The target is a hemolysin from Enterococcus faecalis, possibly a single domain of it: SNADEVENLYTQVADNEYLVQGRMLIDEFNEVFETDLHMSDVDTMAGYLITALGTIPDEGEKPSFEVGNIKLTAEEMEGTRLLVLRVHFYDEE

The starting binder was a nanobody (VHH): QVQLVESGGGLVQPGGRLRLSCAASGFTGRPFSAQWYRQSPGTERELVAAIGFQINRIDYGDSVKGRFTISRDNAKTTVYLEMNSLKPEDTATYYCSARQFLVDYWGRGTQVTVSS

Here is the predicted structure of the unmutated complex.
């Protein structure tokens, strides 16, 4: 059957750059990408970024937040729901 | 195709020093972490040291704390294990591993023999 469609929580789009589903849990993100993001009372990557930004972006507005060597961008909204984050890991000089 | 190549193993007297190197290639992007393991015949592989690339986290096995140091060279994706105050019980095949997207990659190992 074709009923078992597994949604990818992340996909690589360039060296050190990924698209990540907003519903991905922070714990899952940390496990997969071997990071240590945390935020009280927030469970998902969408929640993490919205809380860090302090506002809900309009569709098409792609604000970013940087933590450590990670840049998180609100890549795709559906209404007020953040569907996709862009994640970029970059080297420190 | 991902390749990990260890070097620097050899024969050394107790109390001696060795430096192991692990050159990584073939990753799409960088690995997320690297580890050194060791194994003697008839035993299970044991973790010696681990280093994270995304966060600055370093862990050591209890039997090597204070004697071994793991480090890396970001420019070349090379991981090192500096081994000091070597003991006969450190004799083992040492394996480099690296992890990306929950998949572990392994080198073929390098032999370290500590013998009087």
């Amino acid at each position: 059957s074709n009923a078992d469609e597994v949604e990818n929580l992340y996909t690589q789009v360039a060296d050190n750059e990924y698209l990540v589903q907003g519903r991905m849990l922070i714990d899952e993100f940390n496990e997969v990408f071997e990071t240590d993001l945390h935020m009280s009372d927030v469970d998902t990557m969408a929640g993490y970024l919205i809380t860090a930004l302090g506002t809900i972006p309009d569709e098409g507005e792609k604000p970013s937040f940087e933590v450590g060597n990670i840049k998180l961008t609100a890549e795709e909204m559906e209404g007020t729901r953040l569907l996709v984050l862009r994640v970029h890991f970059y080297d420190e000089e | 195709q991902v390749q990990l190549v260890e070097s620097g193993g050899g024969l050394v007297q107790p109390g001696g020093r060795l430096r192991l190197s692990c050159a990584a290639s073939g990753f799409t992007g960088r690995p997320f972490s690297a580890q050194w393991y060791r194994q003697s015949p008839g035993t299970e592989r044991e973790l010696v040291a681990a280093i994270g690339f995304q966060i600055n986290r370093i862990d050591y096995g209890d039997s090597v704390k204070g004697r071994f140091t793991i480090s890396r060279d970001n420019a070349k994706t090379t991981v090192y294990l500096e081994m000091n105050s070597l003991k006969p019980e450190d004799t083992a095949t040492y394996y480099c591993s690296a992890r990306q997207f929950l998949v572990d990659y392994w080198g073929r190992g390098t032999q370290v023999t500590v013998s009087s």

The site centred on target Glu31, Val32 and Phe33 in a helix, and Glu34, Thr35 and Asp36 in the loop that follows. Target strands contributed Tyr10, Gln12, Tyr18, Ile70 and Phe89, and other loops added Asp15, Asn16, Asn69, Tyr90, Asp91 and Glu92. The surface thus mixed aromatic and aliphatic side chains with many acidic ones.

In the binder's CDR1, Arg30 formed a salt bridge with target Asp91, Phe32 lay against the end of the helix, and Ser33 hydrogen-bonded to target Glu34. Gln54 and Ile55 of CDR2 covered the loop after the helix, while Phe101 and Leu102 of CDR3 together met the helix and nearby tyrosines. Numbering is sequential along each chain and follows no antibody scheme. All structures and outcomes here are computed predictions, and none was checked by experiment.

## Step 1: Ile55Met

In CDR2, Ile55 rested against target Thr35 and Asp36. With methionine in its place the design ranked worse, and the starting sequence remained the baseline. The variant had no reliable pose, so its contacts could not be read. A compact, branched side chain may suit this loop better than a longer, more flexible one.

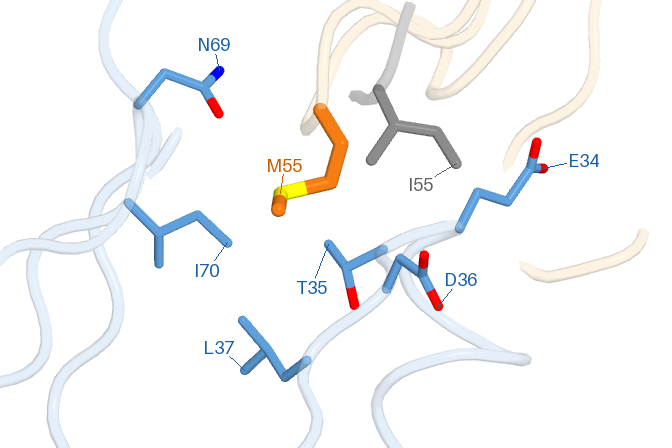
Binder Ile55Met, with the old side chain in gray, the new one in orange, and target residues including Thr35 and Asp36 in blue. In every panel, a dashed line is a polar contact in that particular model; a bond that most other predictions lack is treated as absent in the text.

## Step 2: Leu102Tyr

Leu102 of CDR3, which touched Glu31 and Val32 on the target helix, became tyrosine. The predicted loss was large, and leucine stayed. The binder could no longer be placed with confidence, perhaps because a long, rigid ring does not fit where leucine met the helix.

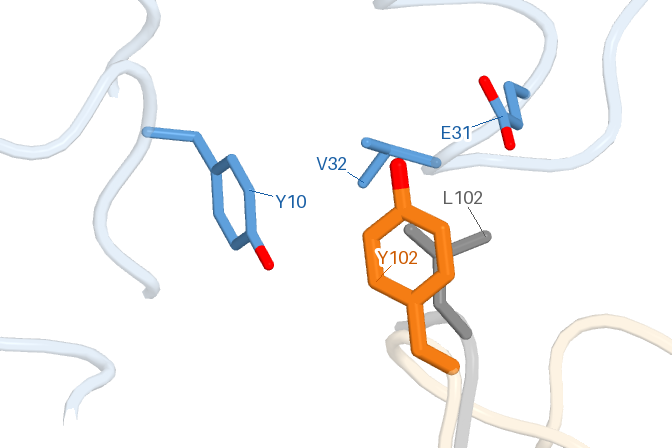
Binder Leu102Tyr beside target Tyr10, Glu31 and Val32.

## Step 3: Phe32Leu

Leucine replaced the CDR1 ring that lay across target Val32, Phe33 and Glu34. This design came out far behind in the prediction and was dropped. No dependable pose emerged. Since leucine is also hydrophobic, the size or flat face of phenylalanine probably mattered.

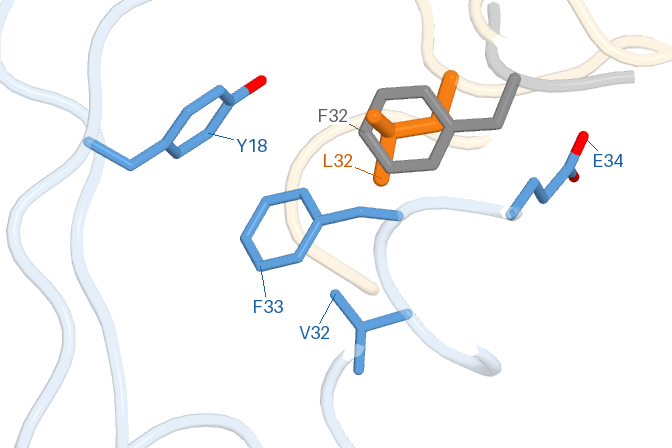
Binder Phe32Leu with target Tyr18, Val32, Phe33 and Glu34.

## Step 4: Gly29Asp

Gly29 in CDR1 only grazed target Gln12, Asp15 and Asn16. Aspartate there ranked far worse and was not kept. Its position was uncertain, but a carboxylate could be repelled by target Asp15, and any side chain might crowd the site or disturb a turn that depends on glycine.

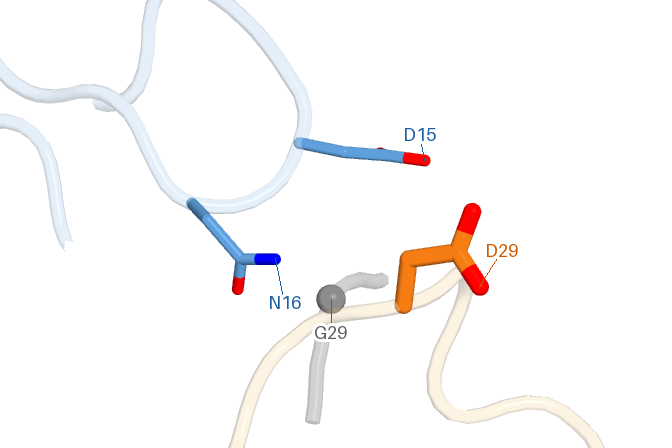
Binder Gly29Asp, laid onto the earlier design's pose, near target Asp15 and Asn16.

## Step 5: Thr28Lys

The neighbouring binder residue, Thr28, made only glancing contact with target Gln12 and Asp15. Changing it to lysine gave a predicted gain, and this design became the baseline.

Lys28 made a backbone hydrogen bond to target Gln12, and binder Arg30 gained one to target Asn16. These bonds suggest that CDR1 settled more closely onto the target. The added positive charge may also have suited the acidic surface, although the lysine formed no salt bridge.

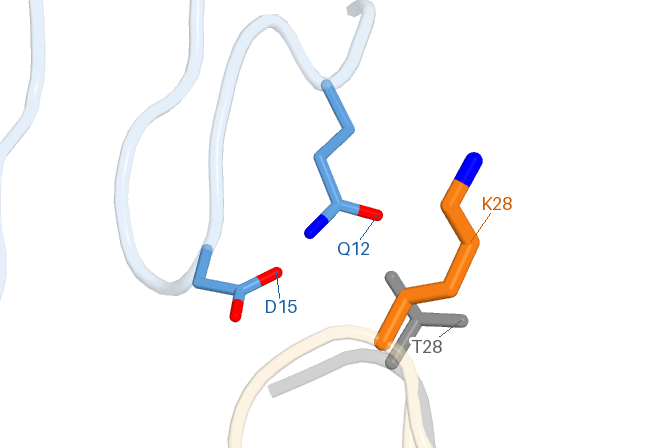
Binder Thr28Lys with target Gln12 and Asp15.

## Step 6: Arg30Glu

This change reversed the charge of binder Arg30, which held the salt bridge to target Asp91 and the backbone bond to target Asn16. The variant was far inferior to the new baseline by the score and was discarded. It lacked a convincing pose, plausibly because an attraction to Asp91 had become a repulsion.

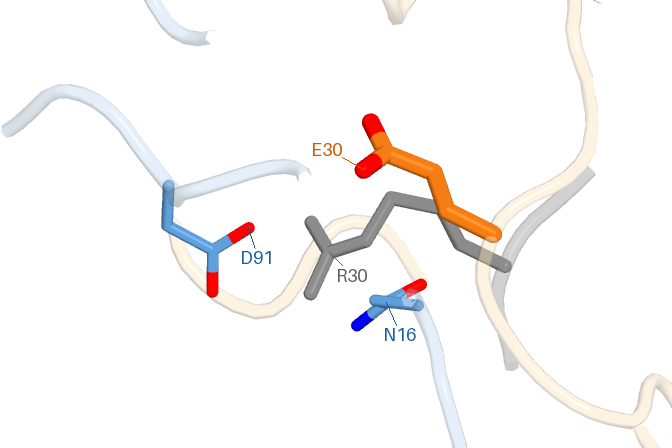
Binder Arg30Glu, superposed on the earlier design's pose, with target Asn16 and Asp91.

## Step 7: Phe32Ile + Arg57His

In the baseline, binder Phe32 contacted target Tyr18 as well as Val32, Phe33 and Glu34, while Arg57 of CDR2 just brushed target Asp36. Together the changes ranked far worse, and neither was kept. The complex was too uncertain to interpret. Loss of the ring would fit the result with Phe32Leu, but a cost from Arg57His could not be excluded.

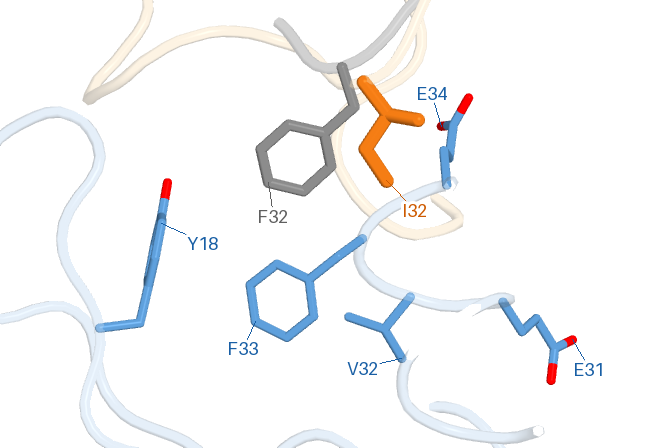
Binder Phe32Ile, laid onto the earlier design's pose, among target Tyr18 and Glu31 through Glu34.

## Step 8: Arg30Lys

Lysine took the place of the binder arginine that engaged target Asp91 and Asn16. The result was a large predicted loss, so arginine stayed. No pose was well supported. Positive charge alone was apparently insufficient here: arginine reaches farther, and its flat guanidinium group can meet a carboxylate with paired hydrogen bonds in a way lysine cannot.

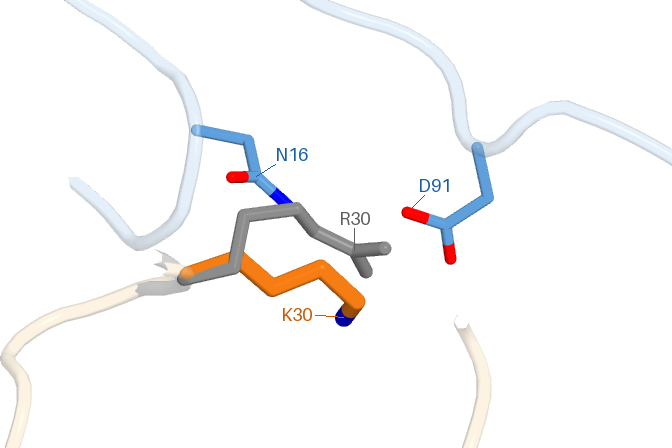
Binder Arg30Lys near target Asn16 and Asp91.

## Step 9: Arg30Ser + Phe101Gly

Binder Arg30, the partner of target Asp91 and Asn16, was changed along with Phe101, which sat against target Tyr10, Tyr18, Val32 and Phe33. The design fell far behind in the prediction and was set aside. It had no trustworthy placement. Removing the salt-bridging group or the hydrophobic ring could each explain this, and their effects could not be separated.

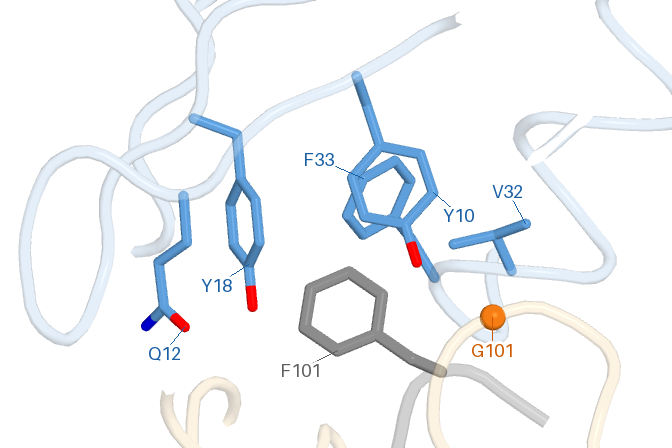
Binder Phe101Gly with target Tyr10, Gln12, Tyr18, Val32 and Phe33.

## Step 10: Gly29Tyr

Binder Gly29, which in this baseline made a backbone hydrogen bond to target Asp15, became tyrosine. The change was expected to hurt badly and was not adopted. The model gave no firm pose. Because tyrosine is neutral, charge repulsion could not account for both this result and Gly29Asp; limited room or backbone geometry seemed likelier.

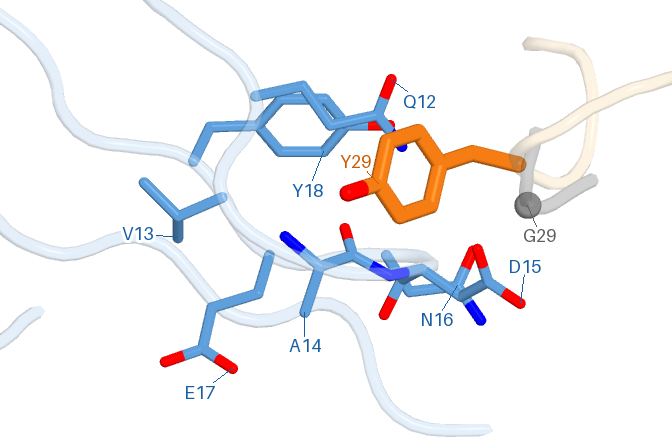
Binder Gly29Tyr, overlaid on the earlier design's pose, along target Gln12 through Tyr18.

## Step 11: Phe53Tyr + Arg99Asn

Phe53 in CDR2 lightly touched target Asn69, and Arg99 in CDR3 leaned on target Glu34. The double change ranked far worse, leaving the baseline as it was. New contacts could not be assigned. Losing a long, positive side chain beside Glu34 may have been costly, though the added hydroxyl at position 53 could also have been responsible.

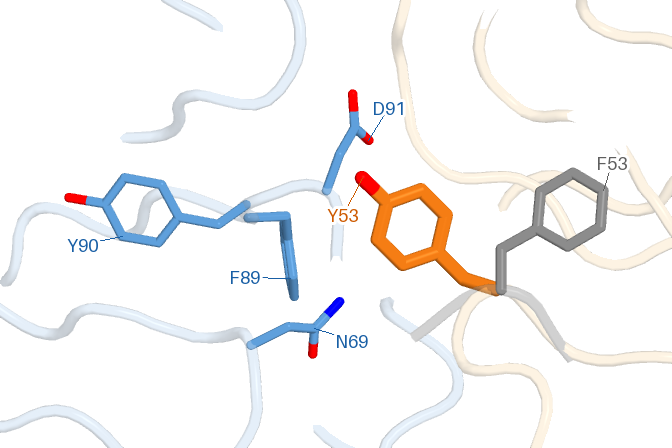
Binder Phe53Tyr, laid onto the earlier design's pose, with target Asn69, Phe89, Tyr90 and Asp91.

## Step 12: Gly29Val

Valine replaced binder Gly29, with its backbone bond to target Asp15. By the score this design was far inferior, and glycine was retained. The pose was again unresolved. Acidic, aromatic and small branched side chains had now all fared poorly, suggesting that CDR1 needed glycine's small size or its freedom of backbone angles.

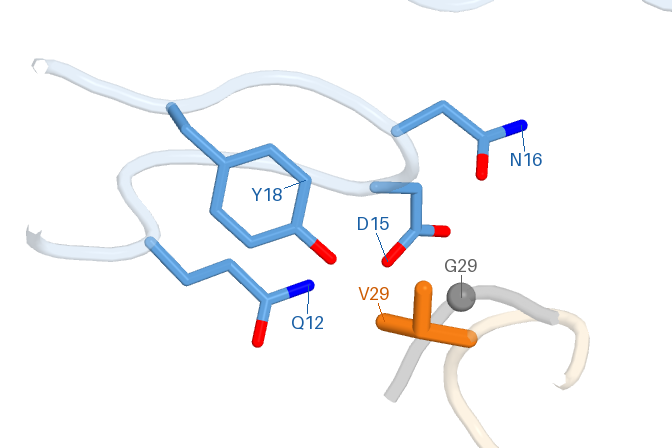
Binder Gly29Val near target Gln12, Asp15, Asn16 and Tyr18.

## Step 13: Phe101Tyr

This change added a hydroxyl to the CDR3 ring that contacted target Tyr10, Tyr18, Val32 and Phe33. It brought a large predicted loss and was dropped. Without a reliable pose the cause could only be inferred: the hydroxyl may have overfilled this hydrophobic patch or been buried without a hydrogen-bond partner.

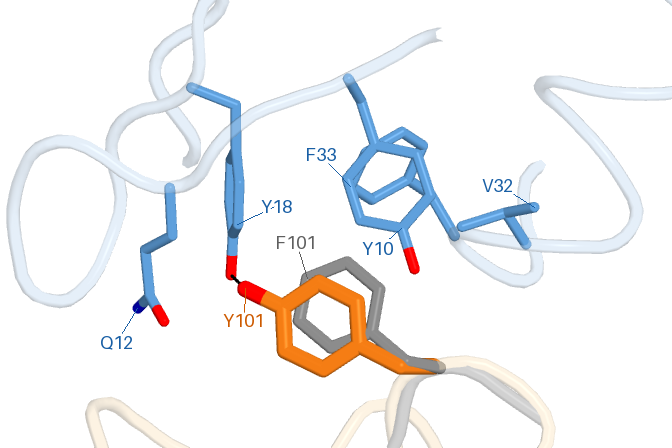
Binder Phe101Tyr among target Tyr10, Gln12, Tyr18, Val32 and Phe33.

## Step 14: Ser33Met + Arg57His

Binder Ser33 hydrogen-bonded to target Glu34, and binder Arg57 made marginal contact with target Asp36. The pair came out far behind in the prediction, and neither change was carried forward. No clear arrangement of the complex emerged. Methionine lacks serine's hydroxyl and needs more room, a plausible cause, but Arg57His was never tried alone and may have contributed.

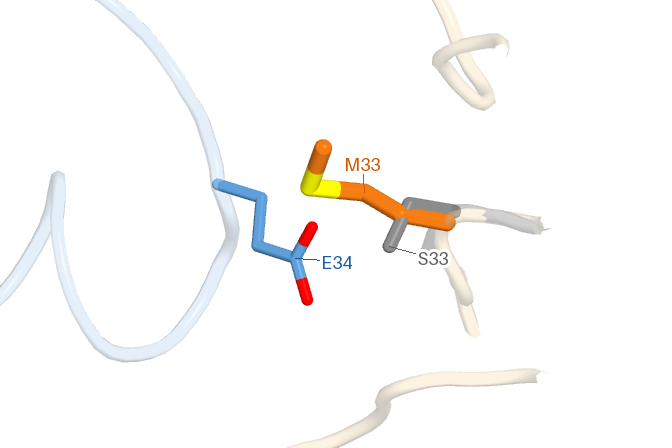
Binder Ser33Met, superposed on the earlier design's pose, beside target Glu34.

## Step 15: Gln54Asn

Gln54 in CDR2, which lay against target Glu34, Thr35 and Phe89, was shortened by one methylene. The design ranked far better and became the baseline, now carrying Thr28Lys + Gln54Asn.

Asn54 kept the contact with target Phe89 and formed a hydrogen bond to the backbone of target Phe33. The shorter side chain probably put its amide at a suitable distance from the end of the helix, with less flexibility to lose on binding.

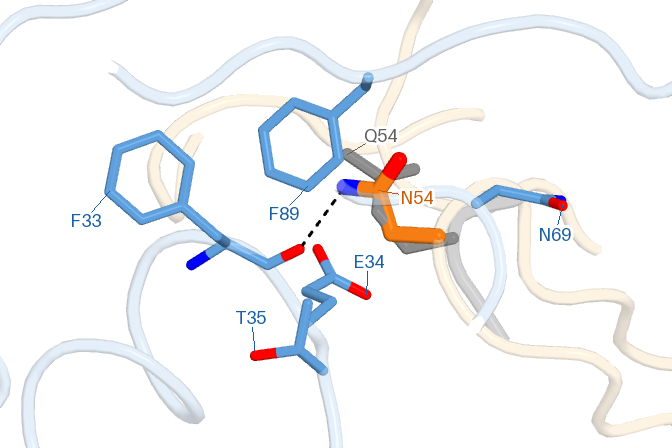
Binder Gln54Asn with target Phe33, Glu34, Thr35, Asn69 and Phe89.

## Step 16: Lys28Asn + Phe32Ala

Both changes fell in CDR1, where Lys28 made its backbone bond to target Gln12 and Phe32 covered target Tyr18, Val32, Phe33 and Glu34. The predicted loss was large, and the baseline stood. The variant could not be positioned reliably. Removing the ring was a likely cause, given Phe32Leu, although the share due to Lys28Asn remained unknown.

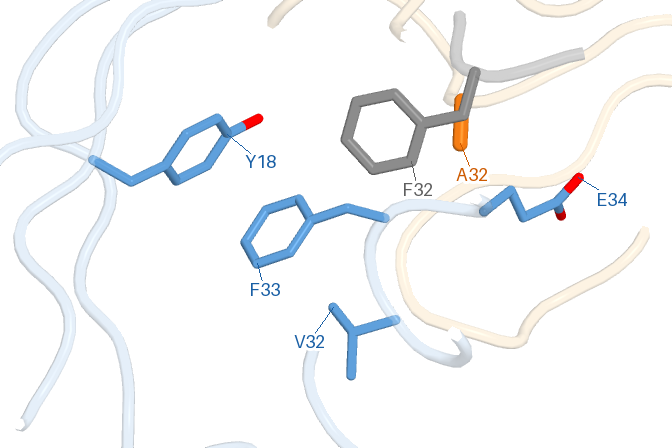
Binder Phe32Ala near target Tyr18, Val32, Phe33 and Glu34.

## Step 17: Gly52Arg + Phe101Leu

Gly52 in CDR2 had no consistent contact with the target, whereas Phe101 in CDR3 met target Tyr10, Tyr18, Val32 and Phe33. The combination came out ahead in the prediction, and both changes were kept.

Arg52 only skimmed target Glu34. Leu101 still touched target Tyr10, Tyr18 and Phe33 but no longer Val32. These contacts did not clearly explain the gain. Arginine may have complemented the acidic surface, or leucine may have fitted the patch more comfortably, but neither change was tested alone.

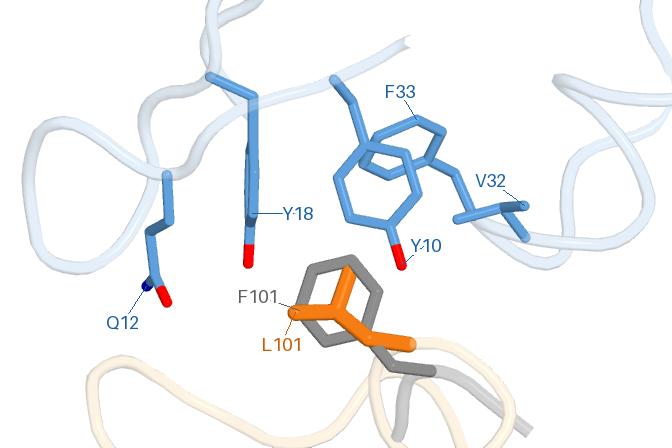
Binder Phe101Leu with target Tyr10, Gln12, Tyr18, Val32 and Phe33.

## The resulting design

The best design carried Thr28Lys + Gly52Arg + Gln54Asn + Phe101Leu: QVQLVESGGGLVQPGGRLRLSCAASGFKGRPFSAQWYRQSPGTERELVAAIRFNINRIDYGDSVKGRFTISRDNAKTTVYLEMNSLKPEDTATYYCSARQLLVDYWGRGTQVTVSS

It ranked far better than the start, and its interface was predicted with confidence. Beyond the positions already discussed, binder Asn56 lay against target Glu92. The framework also took part: Arg72 formed a salt bridge with target Asp91, and Lys76 touched that same residue and hydrogen-bonded to the backbone of target Glu92.

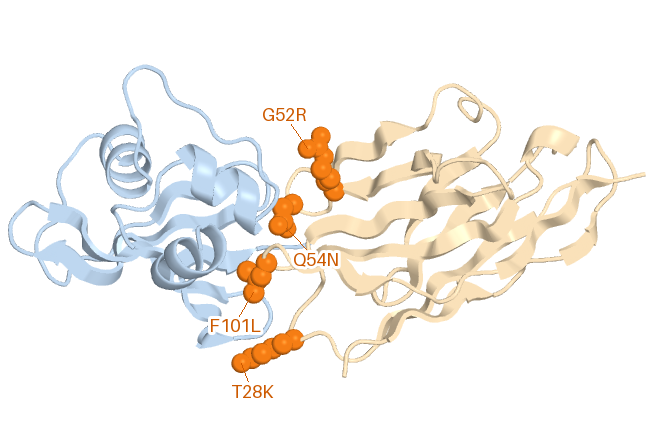
The whole final complex, with the target in pale blue, the binder in pale orange, and side chains that differ from the start as orange spheres.

## What this target wants from a binder

The predictions favored hydrophobic contact over the target helix and neighbouring tyrosines, with close attention to shape. On the binder, that meant phenylalanine at 32, leucine at 102 and a nonpolar residue at 101, where leucine did well in the company of Arg52. Isoleucine at 55 was preferred to methionine against the adjoining loop.

Around that core, they favored precisely placed polar groups and positive charge facing the target's acids. Binder Arg30 paired with target Asp91, Lys28 and Gly29 allowed backbone bonds along CDR1, and Asn54, the change with the largest predicted gain, reached the backbone of target Phe33. Binder Ser33 and Arg99 beside target Glu34 also seem worth keeping, although each was changed only as part of a pair.

The predictions argued against adding a side chain at binder position 29, replacing Arg30 even with lysine, trading the ring at 32 for an aliphatic group, or putting tyrosine at 101 or 102.